# Fitting an antibody to a mixed charged and nonpolar surface

How does a binder cover nonpolar side chains that lie among charged ones? Burying hydrocarbon is favorable, but stripping water from a charge is costly unless a polar partner takes its place. Our target, a bacterial DUF2250 domain-containing protein, poses this problem with a site where isoleucine, phenylalanine and methionine sit among basic and acidic residues.

Target sequence: MRKLTPSERSILDRLIFPESFDVIQEETELAYGELRDDIINLMNSRLIEVVESEQSPKNSIQWFDSDNIKESTYRITKSGIKHMKQVKR

Starting antibody Fv: VH: QVQLQQSGPRLVRPSQTLSLTCAISGDSITSEDYLWSWIRQSPSRGLEWLGRTYAAGGVSNDYAVSVKSRITVNPDTSRNQFTLQLNSVTPEDTALYYCAREVAEIDIYYIDYWGQGTLVTVSS VL: QSALTQPASVSGSPGQSITISCTGTSSNKGVREAATWYQQHPDKAPKVLLYYVSKRASGVSSRFSGSKSGNTASLTISGLQAEDQADYHCSSLLNISTWVFGGGTKLTVL

The predicted pose of the binder on its target:
């Protein structure tokens, strides 16, 4: 289980409730590229998920790519909460 | 039946360190499900969350910005207790101090068990 | 000066309904999504009433209900009873790592 970077912790802090990419960026003050890369890493680690209630077939996996990152809303997962409890870097 | 029992000095001089202990019965400080907090209450500021410790599989702490430079919360897993240390106190730190257990899960965030409270007076 | 604003006091008569507000800043999104309410009688520790805005903690009467609008969460007590006379505190997460409380509201039952 990898350690979270400071920017990743900052993002996860904001995702206890669903938040859009733009709101996350505003609140964390991260540059677009840094936020984009962190979201990709957090998604790949299953620490966050895309929130799509009515248009999310179980097999779609939120159709996650670079064109969808800015348009998506994210929320922390149970695994993400567990990582947030671990020792801070 | 979880119970949090507090102990520690009730009078502290300015510039000294405030130290309180919270003993846990009916649960383990190393539980993966809970975090363990200190909260204080004064007439002028109401309830004020100070910080917390998580001691499952290592120690992780979070502190309120207002006290972050002065506070330490230490778990003691062998005695199933945790302590508050608040350095360099002033009369503004006079308050009723509580230890507490936090629940933190998806959609479930609250403080469910509180200690009995310890009124600490900071006075010369 | 708390991060969450509550009225200092409210009052009501037995049988009435009353509402206590808790307003966060625009930066405190936890109020609208996960406001938590505690009841505190004199000389006692607080006791959780509601969490996640409107969910009642175990053993809490259905007379206590919660709602939200914008950055304001509300606690409503219906069928007011003498034992409801207490201090009421709202709280929220600023983020997953940090709690804040309102200044508290003294409820008087007349």
């Amino acid at each position: 289980m990898r350690k979270l970077t400071p920017s990743e912790r900052s993002i996860l802090d904001r995702l206890i409730f669903p938040e859009s990419f733009d709101v996350i960026q505003e609140e964390t003050e991260l540059a677009y590229g840094e936020l984009r890369d962190d979201i990709i890493n957090l998604m790949n680690s299953r620490l966050i998920e895309v929130v799509e209630s009515e248009q999310s077939p179980k097999n779609s996996i939120q159709w996650f790519d670079s064109d969808n990152i800015k348009e998506s809303t994210y929320r922390i997962t149970k695994s993400g909460i567990k990582h947030m409890k671990q020792v801070k870097r | 039946q979880v119970q949090l029992q507090q102990s520690g000095p009730r009078l502290v001089r300015p510039s000294q360190t405030l130290s309180l202990t919270c003993a846990i019965s009916g649960d383990s400080i190393t539980s993966e499900d809970y975090l363990w907090s200190w909260i204080r209450q004064s007439p002028s500021r109401g309830l004020e969350w100070l910080g917390r410790t998580y001691a499952a599989g290592g120690v992780s702490n979070d502190y309120a910005v207002s006290v972050k430079s002065r506070i330490t919360v230490n778990p003691d897993t062998s005695r199933n207790q945790f302590t508050l240390q608040l350095n360099s106190v002033t009369p503004e730190d006079t308050a009723l101090y509580y230890c507490a257990r936090e629940v933190a899960e998806i959609d479930i965030y609250y403080i469910d068990y509180w200690g009995q409270g310890t009124l600490v007076t900071v006075s010369s | 000066q708390s991060a969450l604003t509550q009225p200092a006091s409210v009052s009501g008569s037995p049988g009435q309904s009353i509402t206590i507000s808790c307003t966060g800043t625009s930066s405190n999104k936890g109020v609208r999504e996960a406001a938590t309410w505690y009841q505190q009688h004199p000389d006692k520790a607080p006791k959780v009433l509601l969490y996640y805005v409107s969910k009642r903690a175990s053993g809490v009467s259905s007379r206590f209900s919660g709602s939200k609008s914008g950055n304001t969460a509300s606690l409503t007590i219906s069928g007011l009873q003498a034992e409801d006379q207490a201090d009421y505190h709202c709280s929220s997460l600023l983020n997953i790592s940090t709690w804040v409380f309102g200044g508290g509201t003294k409820l008087t039952v007349l």

All structures and changes in binding described here are predicted, not measured. Each round ranks a variant against the template, the best design so far. Antibody residues are labelled VH or VL, and unlabelled residues belong to the target. Numbering is sequential along each chain and follows no antibody scheme.

## Round 1: VH 54 and VL 52

It would seem that swapping VH tyrosine 54 to arginine and VL tyrosine 52 to aspartate leaves predicted affinity lower. In the template, VH Tyr54 of CDR-H2 lies against Lys85, while VL Tyr52 of CDR-L2 grazes Phe17 and Arg75. The variant cannot be placed reliably. Arginine may repel Lys85, but the swaps are not separated, and neither is kept.

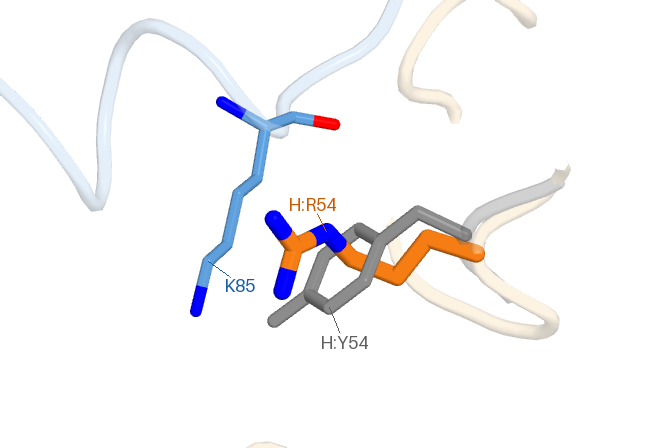
VH tyrosine 54 to arginine near Lys85, overlaid on the template's pose, with the old side chain gray, the new one orange and the target blue. In every panel, a dashed line is a polar contact in that particular model; only those that persist from model to model count as bonds in the text.

## Round 2: VH 107 and VL 34

Note that VH aspartate 107 to glutamate, with VL alanine 34 to methionine, leaves predicted affinity about as it is. In CDR-H3, the longer acid loses the salt bridge to Arg75. In CDR-L1, methionine keeps alanine's contact with Phe17 and also reaches Ile16. Loss and gain may cancel, and the template stands.

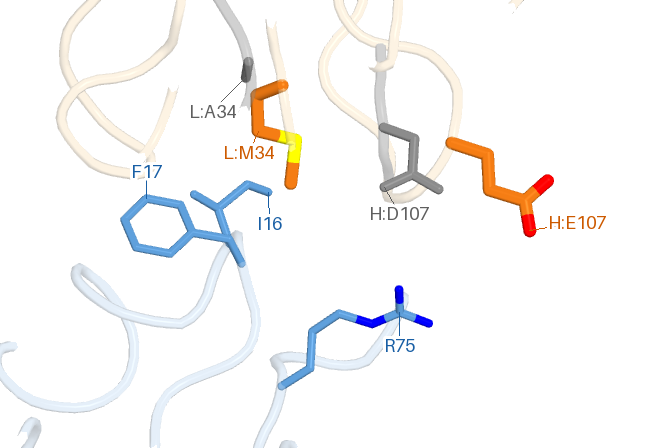
VL alanine 34 to methionine and VH aspartate 107 to glutamate, with Ile16, Phe17 and Arg75.

## Round 3: VH 59

Computed against the template, VH valine 59 to isoleucine is flat for binding. Neither side chain at this CDR-H2 position holds a steady contact with the target, so the extra carbon probably has nothing to cover. Valine stays.

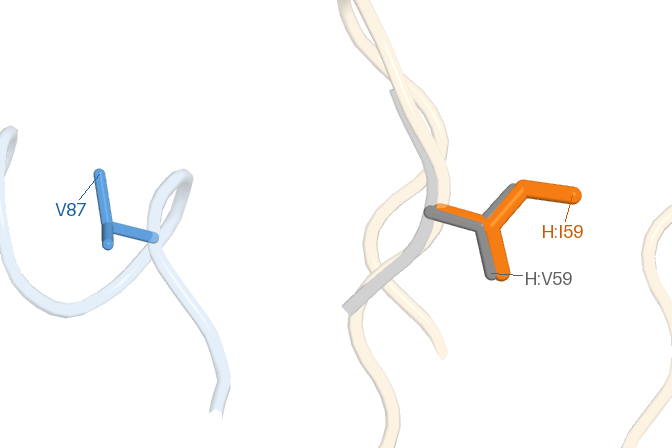
VH valine 59 to isoleucine, shown with Val87.

## Round 4: VH 60

Swapping VH serine 60 to threonine seems to leave modelled affinity where it was. Both of these small hydroxyl residues hydrogen-bond from CDR-H2 to the Lys85 backbone, which may explain the tie, although serine's contact with Gln86 disappears. The swap is not adopted.

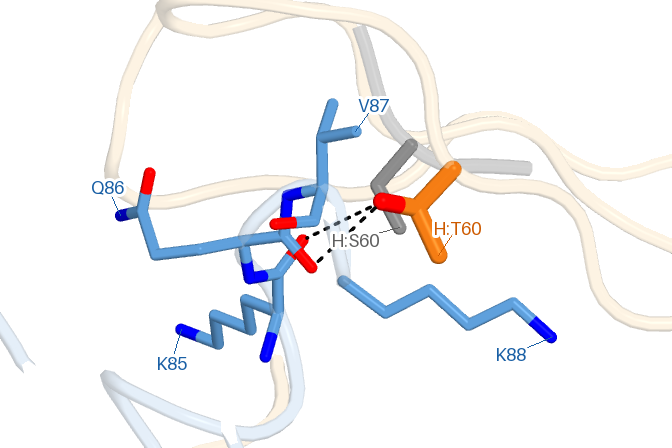
VH serine 60 to threonine beside Lys85, Gln86, Val87 and Lys88.

## Round 5: VH 54

Note that VH tyrosine 54 to aspartate weakens predicted affinity. An acid near Lys85 looks attractive on paper, yet no dependable complex emerges. Lysine has a long hydrocarbon stem, and a ring plausibly covers it better than a short carboxylate can. Tyrosine stays.

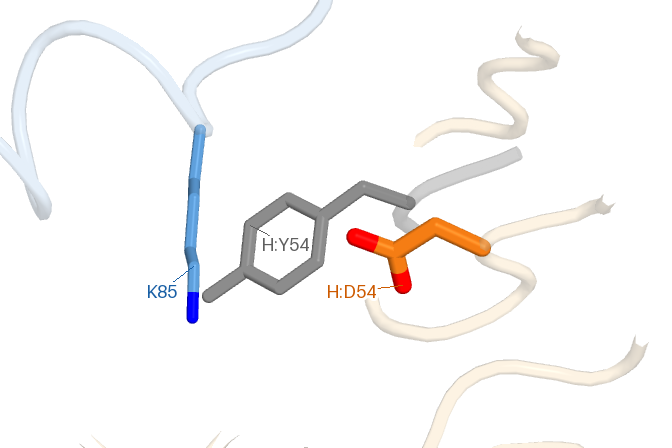
VH tyrosine 54 to aspartate beside Lys85.

## Round 6: VH 109

Against the template, VH tyrosine 109 to leucine computes as negative for binding. This CDR-H3 tyrosine rests on Ile16, whereas the variant's position is uncertain. Leucine is nonpolar too, so the ring's reach or flat shape may be what is missed. The swap is dropped.

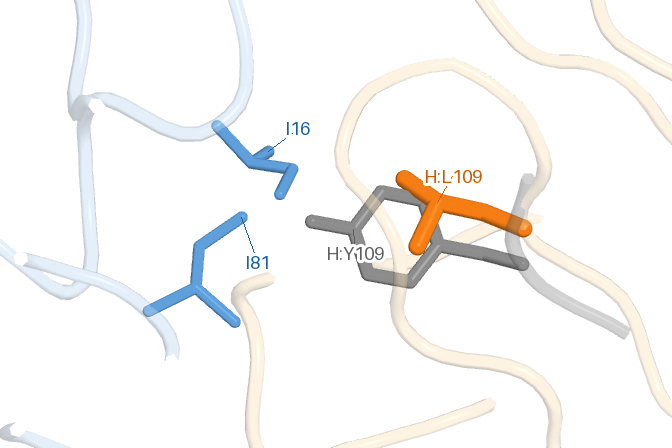
VH tyrosine 109 to leucine, with Ile16 and Ile81.

## Round 7: VH 106

It would seem that VH isoleucine 106 to asparagine leaves expected affinity lower. From CDR-H3, isoleucine nestles against Ile76, Thr77, Lys78 and Ile81. The variant has no trustworthy placement, but an amide would presumably shed water here for little return. The template is unchanged.

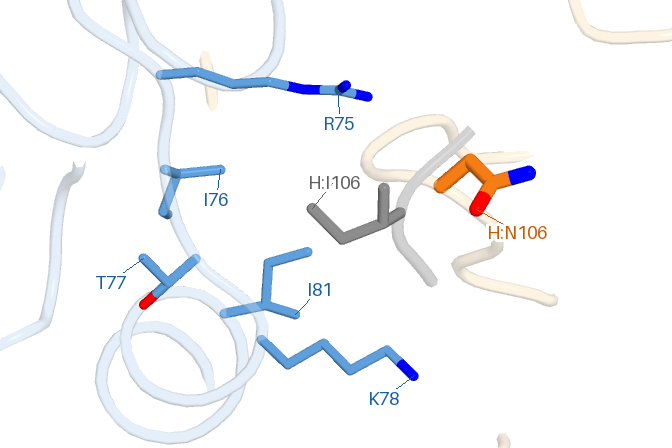
VH isoleucine 106 to asparagine, overlaid on the template's pose, with Arg75, Ile76, Thr77, Lys78 and Ile81.

## Round 8: VL 95

Take VL asparagine 95 to glutamate: it weakens predicted affinity. This CDR-L3 asparagine touches Asp13, so the swap would bring acid close to acid. Repulsion is a reasonable inference, though the variant's geometry is unresolved. Glutamate is set aside.

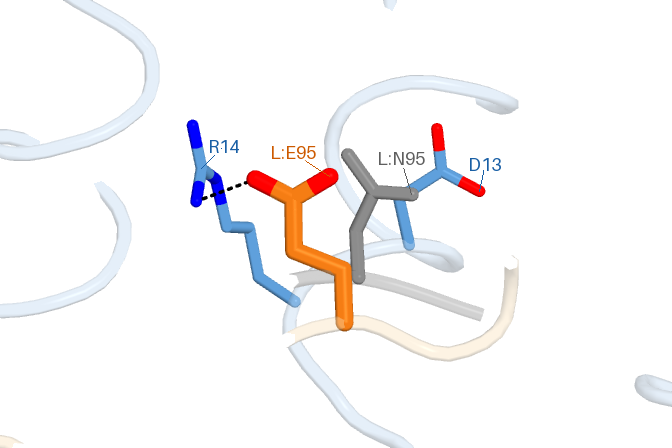
VL asparagine 95 to glutamate near Asp13 and Arg14.

## Round 9: VH 58 and VH 60

For VH glycine 58 to alanine with VH serine 60 to lysine, the computed effect on binding is negative. VH Gly58 has no lasting target contact, while VH Ser60 bonds to the Lys85 backbone. No convincing complex is modelled. The new lysine may be repelled by Lys85 and Lys88, or alanine may strain CDR-H2. Neither swap is kept.

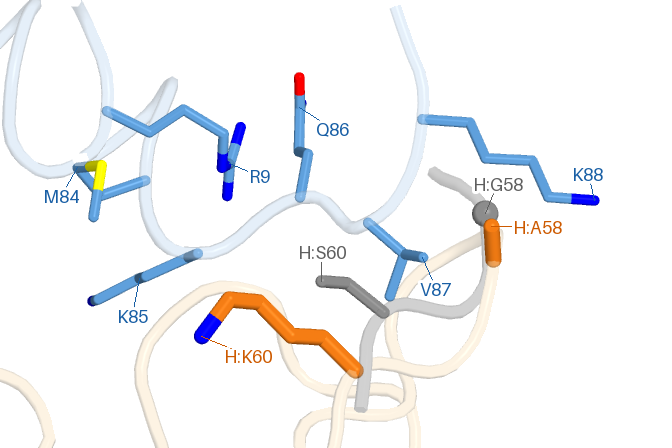
VH glycine 58 to alanine and VH serine 60 to lysine, with Arg9 and Met84 through Lys88.

## Round 10: VH 54

Swapping VH tyrosine 54 to histidine appears to leave predicted affinity lower, and the variant cannot be positioned with confidence. Histidine is aromatic but smaller and more polar, which suggests that not just any ring can replace tyrosine against Lys85. The template stands.

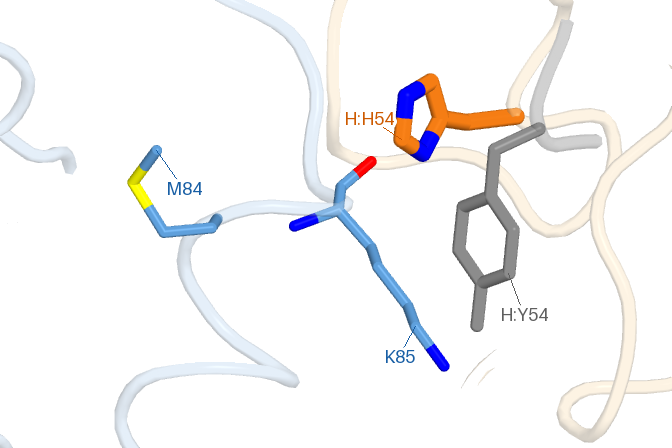
VH tyrosine 54 to histidine, overlaid on the template's pose, with Met84 and Lys85.

## Round 11: VL 95

Note that VL asparagine 95 to arginine improves predicted affinity. Arginine keeps the contact with Asp13 and extends to Arg14, despite their like charges. Nearby, VL Ser97 gains a backbone hydrogen bond to Asp13, and VL Ile96 picks up a contact with Ile76 as VH Ile106 loses its own. Taken with the glutamate result, this suggests that complementing Asp13 matters more than avoiding Arg14. The variant becomes the template.

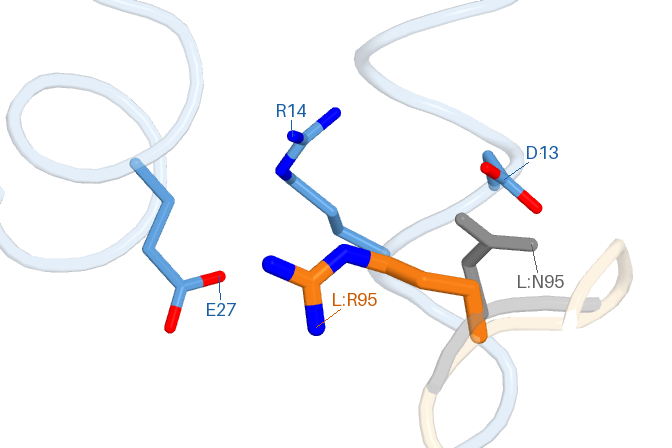
VL asparagine 95 to arginine, with Asp13, Arg14 and Glu27.

## Round 12: VH 54

Computed against the new template, VH tyrosine 54 to glutamate is strongly negative for binding. Tyrosine here lies against both Lys85 and Gln86, while the variant finds no reliable fit. As with aspartate, an opposite charge apparently cannot stand in for a broad, neutral ring. Tyrosine is retained.

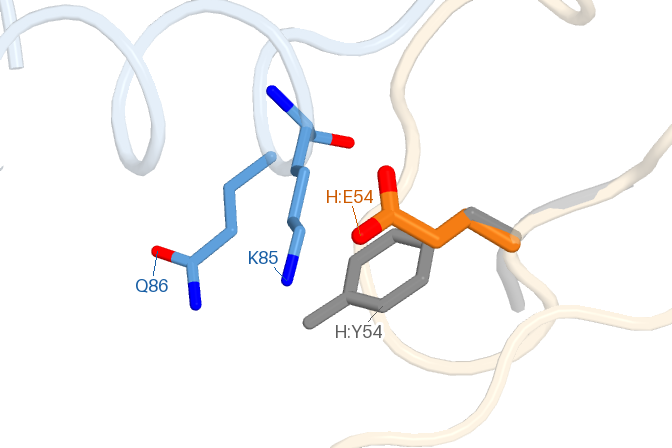
VH tyrosine 54 to glutamate, overlaid on the template's pose, with Lys85 and Gln86.

## Round 13: VH 60

It would seem that VH serine 60 to asparagine leaves predicted affinity higher. In the current template, serine only brushes the target. Asparagine hydrogen-bonds to the backbone of Met84, Lys85 and Gln86, and fits against Lys85, Gln86 and Lys88, while VH Tyr54 gives up Gln86. Its amide reaches farther than serine or threonine without adding lysine's charge, which probably suits the exposed backbone where the target's helix ends. The swap is carried forward.

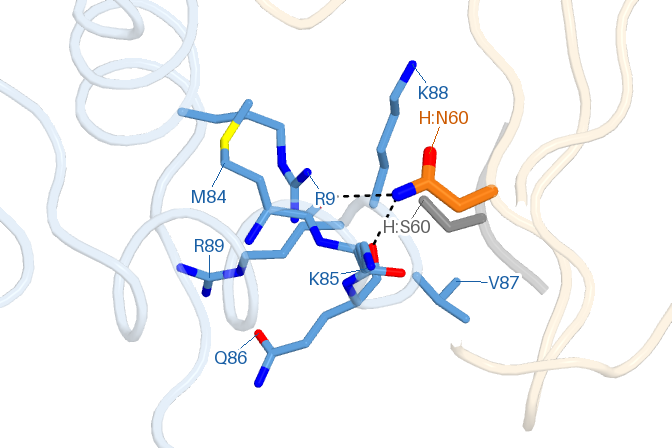
VH serine 60 to asparagine, with Arg9 and Met84 through Arg89.

## Round 14: VH 109 and VL 29

Take VH tyrosine 109 to phenylalanine with VL lysine 29 to serine: together they weaken predicted affinity. In CDR-L1, VL Lys29 forms a salt bridge with Glu19 and bonds to the Pro18 backbone, and serine does neither. Phenylalanine keeps the Ile16 contact and adds Phe17.

The antibody also shifts, bringing VL Tyr52 onto Phe17 and VL Leu93 onto Ile16. VL Arg95 moves away from Arg14 and loses the salt bridge it makes with Asp13 in this template. The lost charge pairs plausibly outweigh the new packing, but neither swap is isolated. The pair is not adopted.

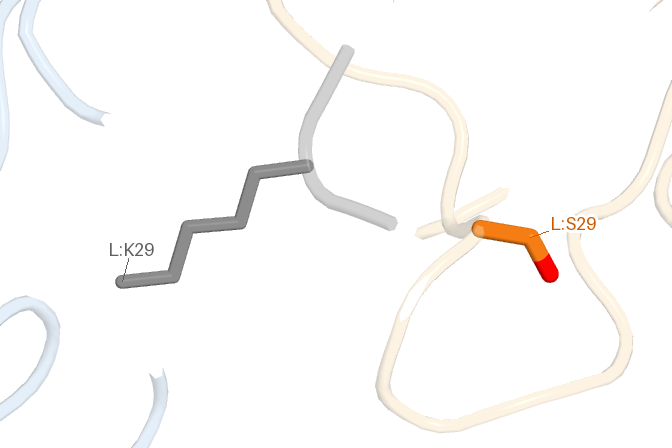
VL lysine 29 to serine, with the old binder overlaid on the new pose and no target residue near enough to draw.

## Round 15: VH 106 and VH 109

For VH isoleucine 106 to leucine with VH tyrosine 109 to phenylalanine, the computed effect on binding is positive. In this template VH Ile106 touches Arg75, Ile76 and Lys78, whereas leucine settles on Lys78 and Ile81. Phenylalanine keeps a ring on Ile16, so the hydroxyl seems dispensable. A better nonpolar fit is plausible, though the credit belongs to the pair. Both enter the template.

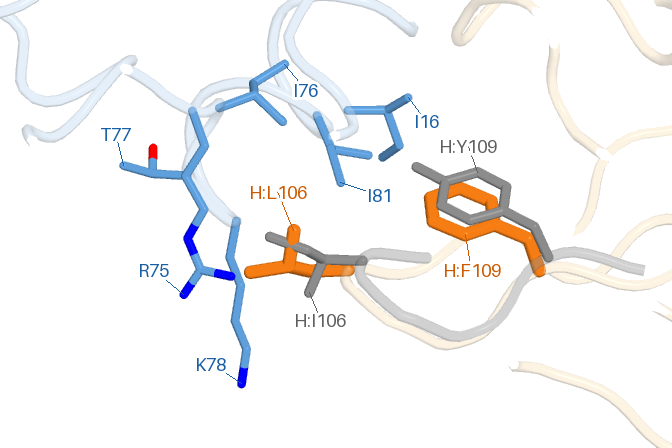
VH isoleucine 106 to leucine and VH tyrosine 109 to phenylalanine, with Ile16, Arg75 through Lys78, and Ile81.

## Round 16: VH 104 and VH 105

Swapping VH alanine 104 to leucine and VH glutamate 105 to isoleucine seems to leave modelled affinity higher. In CDR-H3, VH 104 keeps its backbone hydrogen bond to Lys85, and VH 105 still only skims Ile81, now Lys85 as well. These contacts do not explain the gain. Both swaps are kept.

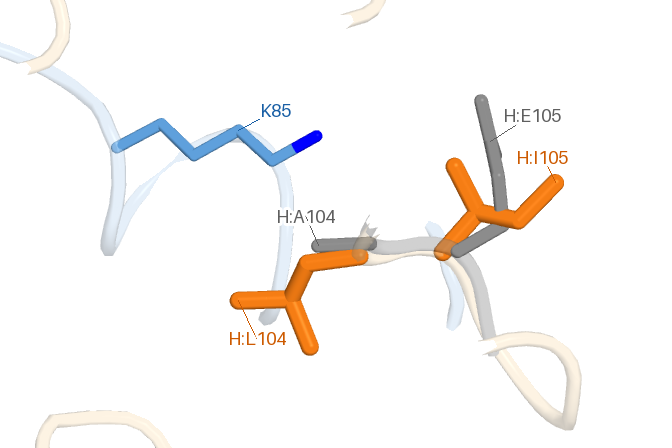
VH alanine 104 to leucine and VH glutamate 105 to isoleucine near Lys85.

## Round 17: VL 97

Note that VL serine 97 to lysine greatly weakens predicted affinity. This CDR-L3 serine hydrogen-bonds to Asp13 through both backbone and side chain. Lysine still touches Asp13 but loses those bonds and puts its charge near Arg9. Elsewhere, VH Asn60 loses its hold on Gln86 and its packing against Lys85, while VH Tyr54 gains contact with Gln86 and VH Leu104 with Lys85. Broken hydrogen bonds and repulsion are the likely costs. Serine stays.

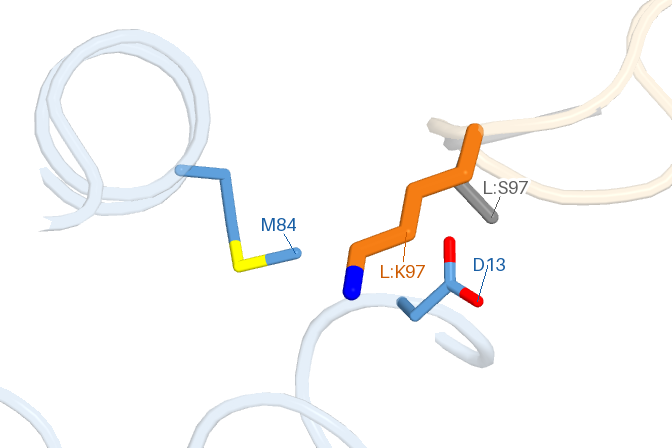
VL serine 97 to lysine, with Asp13 and Met84.

## What this target wants from a binder

The best design is the template from round 16, predicted to bind far better than the start. It carries VH Asn60, VH Leu104, VH Ile105, VH Leu106, VH Phe109 and VL Arg95, and its interface is modelled with confidence.

Final sequence: VH: QVQLQQSGPRLVRPSQTLSLTCAISGDSITSEDYLWSWIRQSPSRGLEWLGRTYAAGGVNNDYAVSVKSRITVNPDTSRNQFTLQLNSVTPEDTALYYCAREVLILDIFYIDYWGQGTLVTVSS VL: QSALTQPASVSGSPGQSITISCTGTSSNKGVREAATWYQQHPDKAPKVLLYYVSKRASGVSSRFSGSKSGNTASLTISGLQAEDQADYHCSSLLRISTWVFGGGTKLTVL

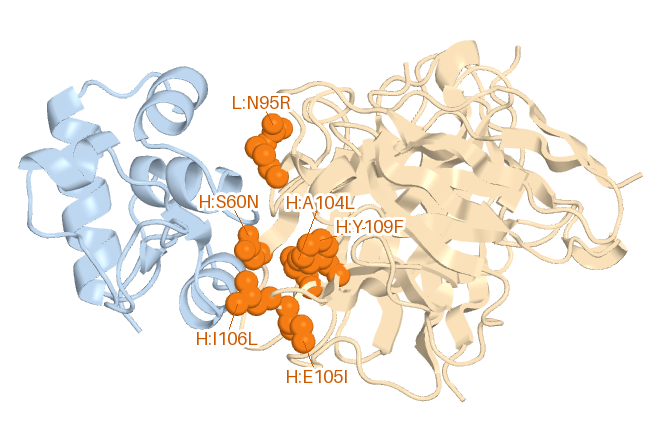
The whole final complex, with the target pale blue, the binder pale orange and the side chains that differ from the start as orange spheres.

For packing, the predictions favor tyrosine at VH 54 against Lys85, an aliphatic side chain at VH 106 against Lys78 and Ile81, and an aromatic ring at VH 109 against Ile16 and Phe17. VL Ile96, never varied, covers Ile16, Ile76 and Met84. Leucine and isoleucine at VH 104 and VH 105 are favored together, for reasons that remain unclear.

Among polar contacts, they favor a neutral amide at VH 60 for the backbone from Met84 to Gln86, and arginine at VL 95 with serine at VL 97 for Asp13. Modelled salt bridges join VL Lys29 to Glu19 and VH Asp62, in the framework, to Lys88, though neither is tested alone.

The predictions disfavor acids or histidine at VH 54, asparagine at VH 106, leucine at VH 109, glutamate at VL 95 and lysine at VL 97. A nearby opposite charge is not reason enough to add a charged residue, especially if it displaces a well-seated ring or a hydrogen bond.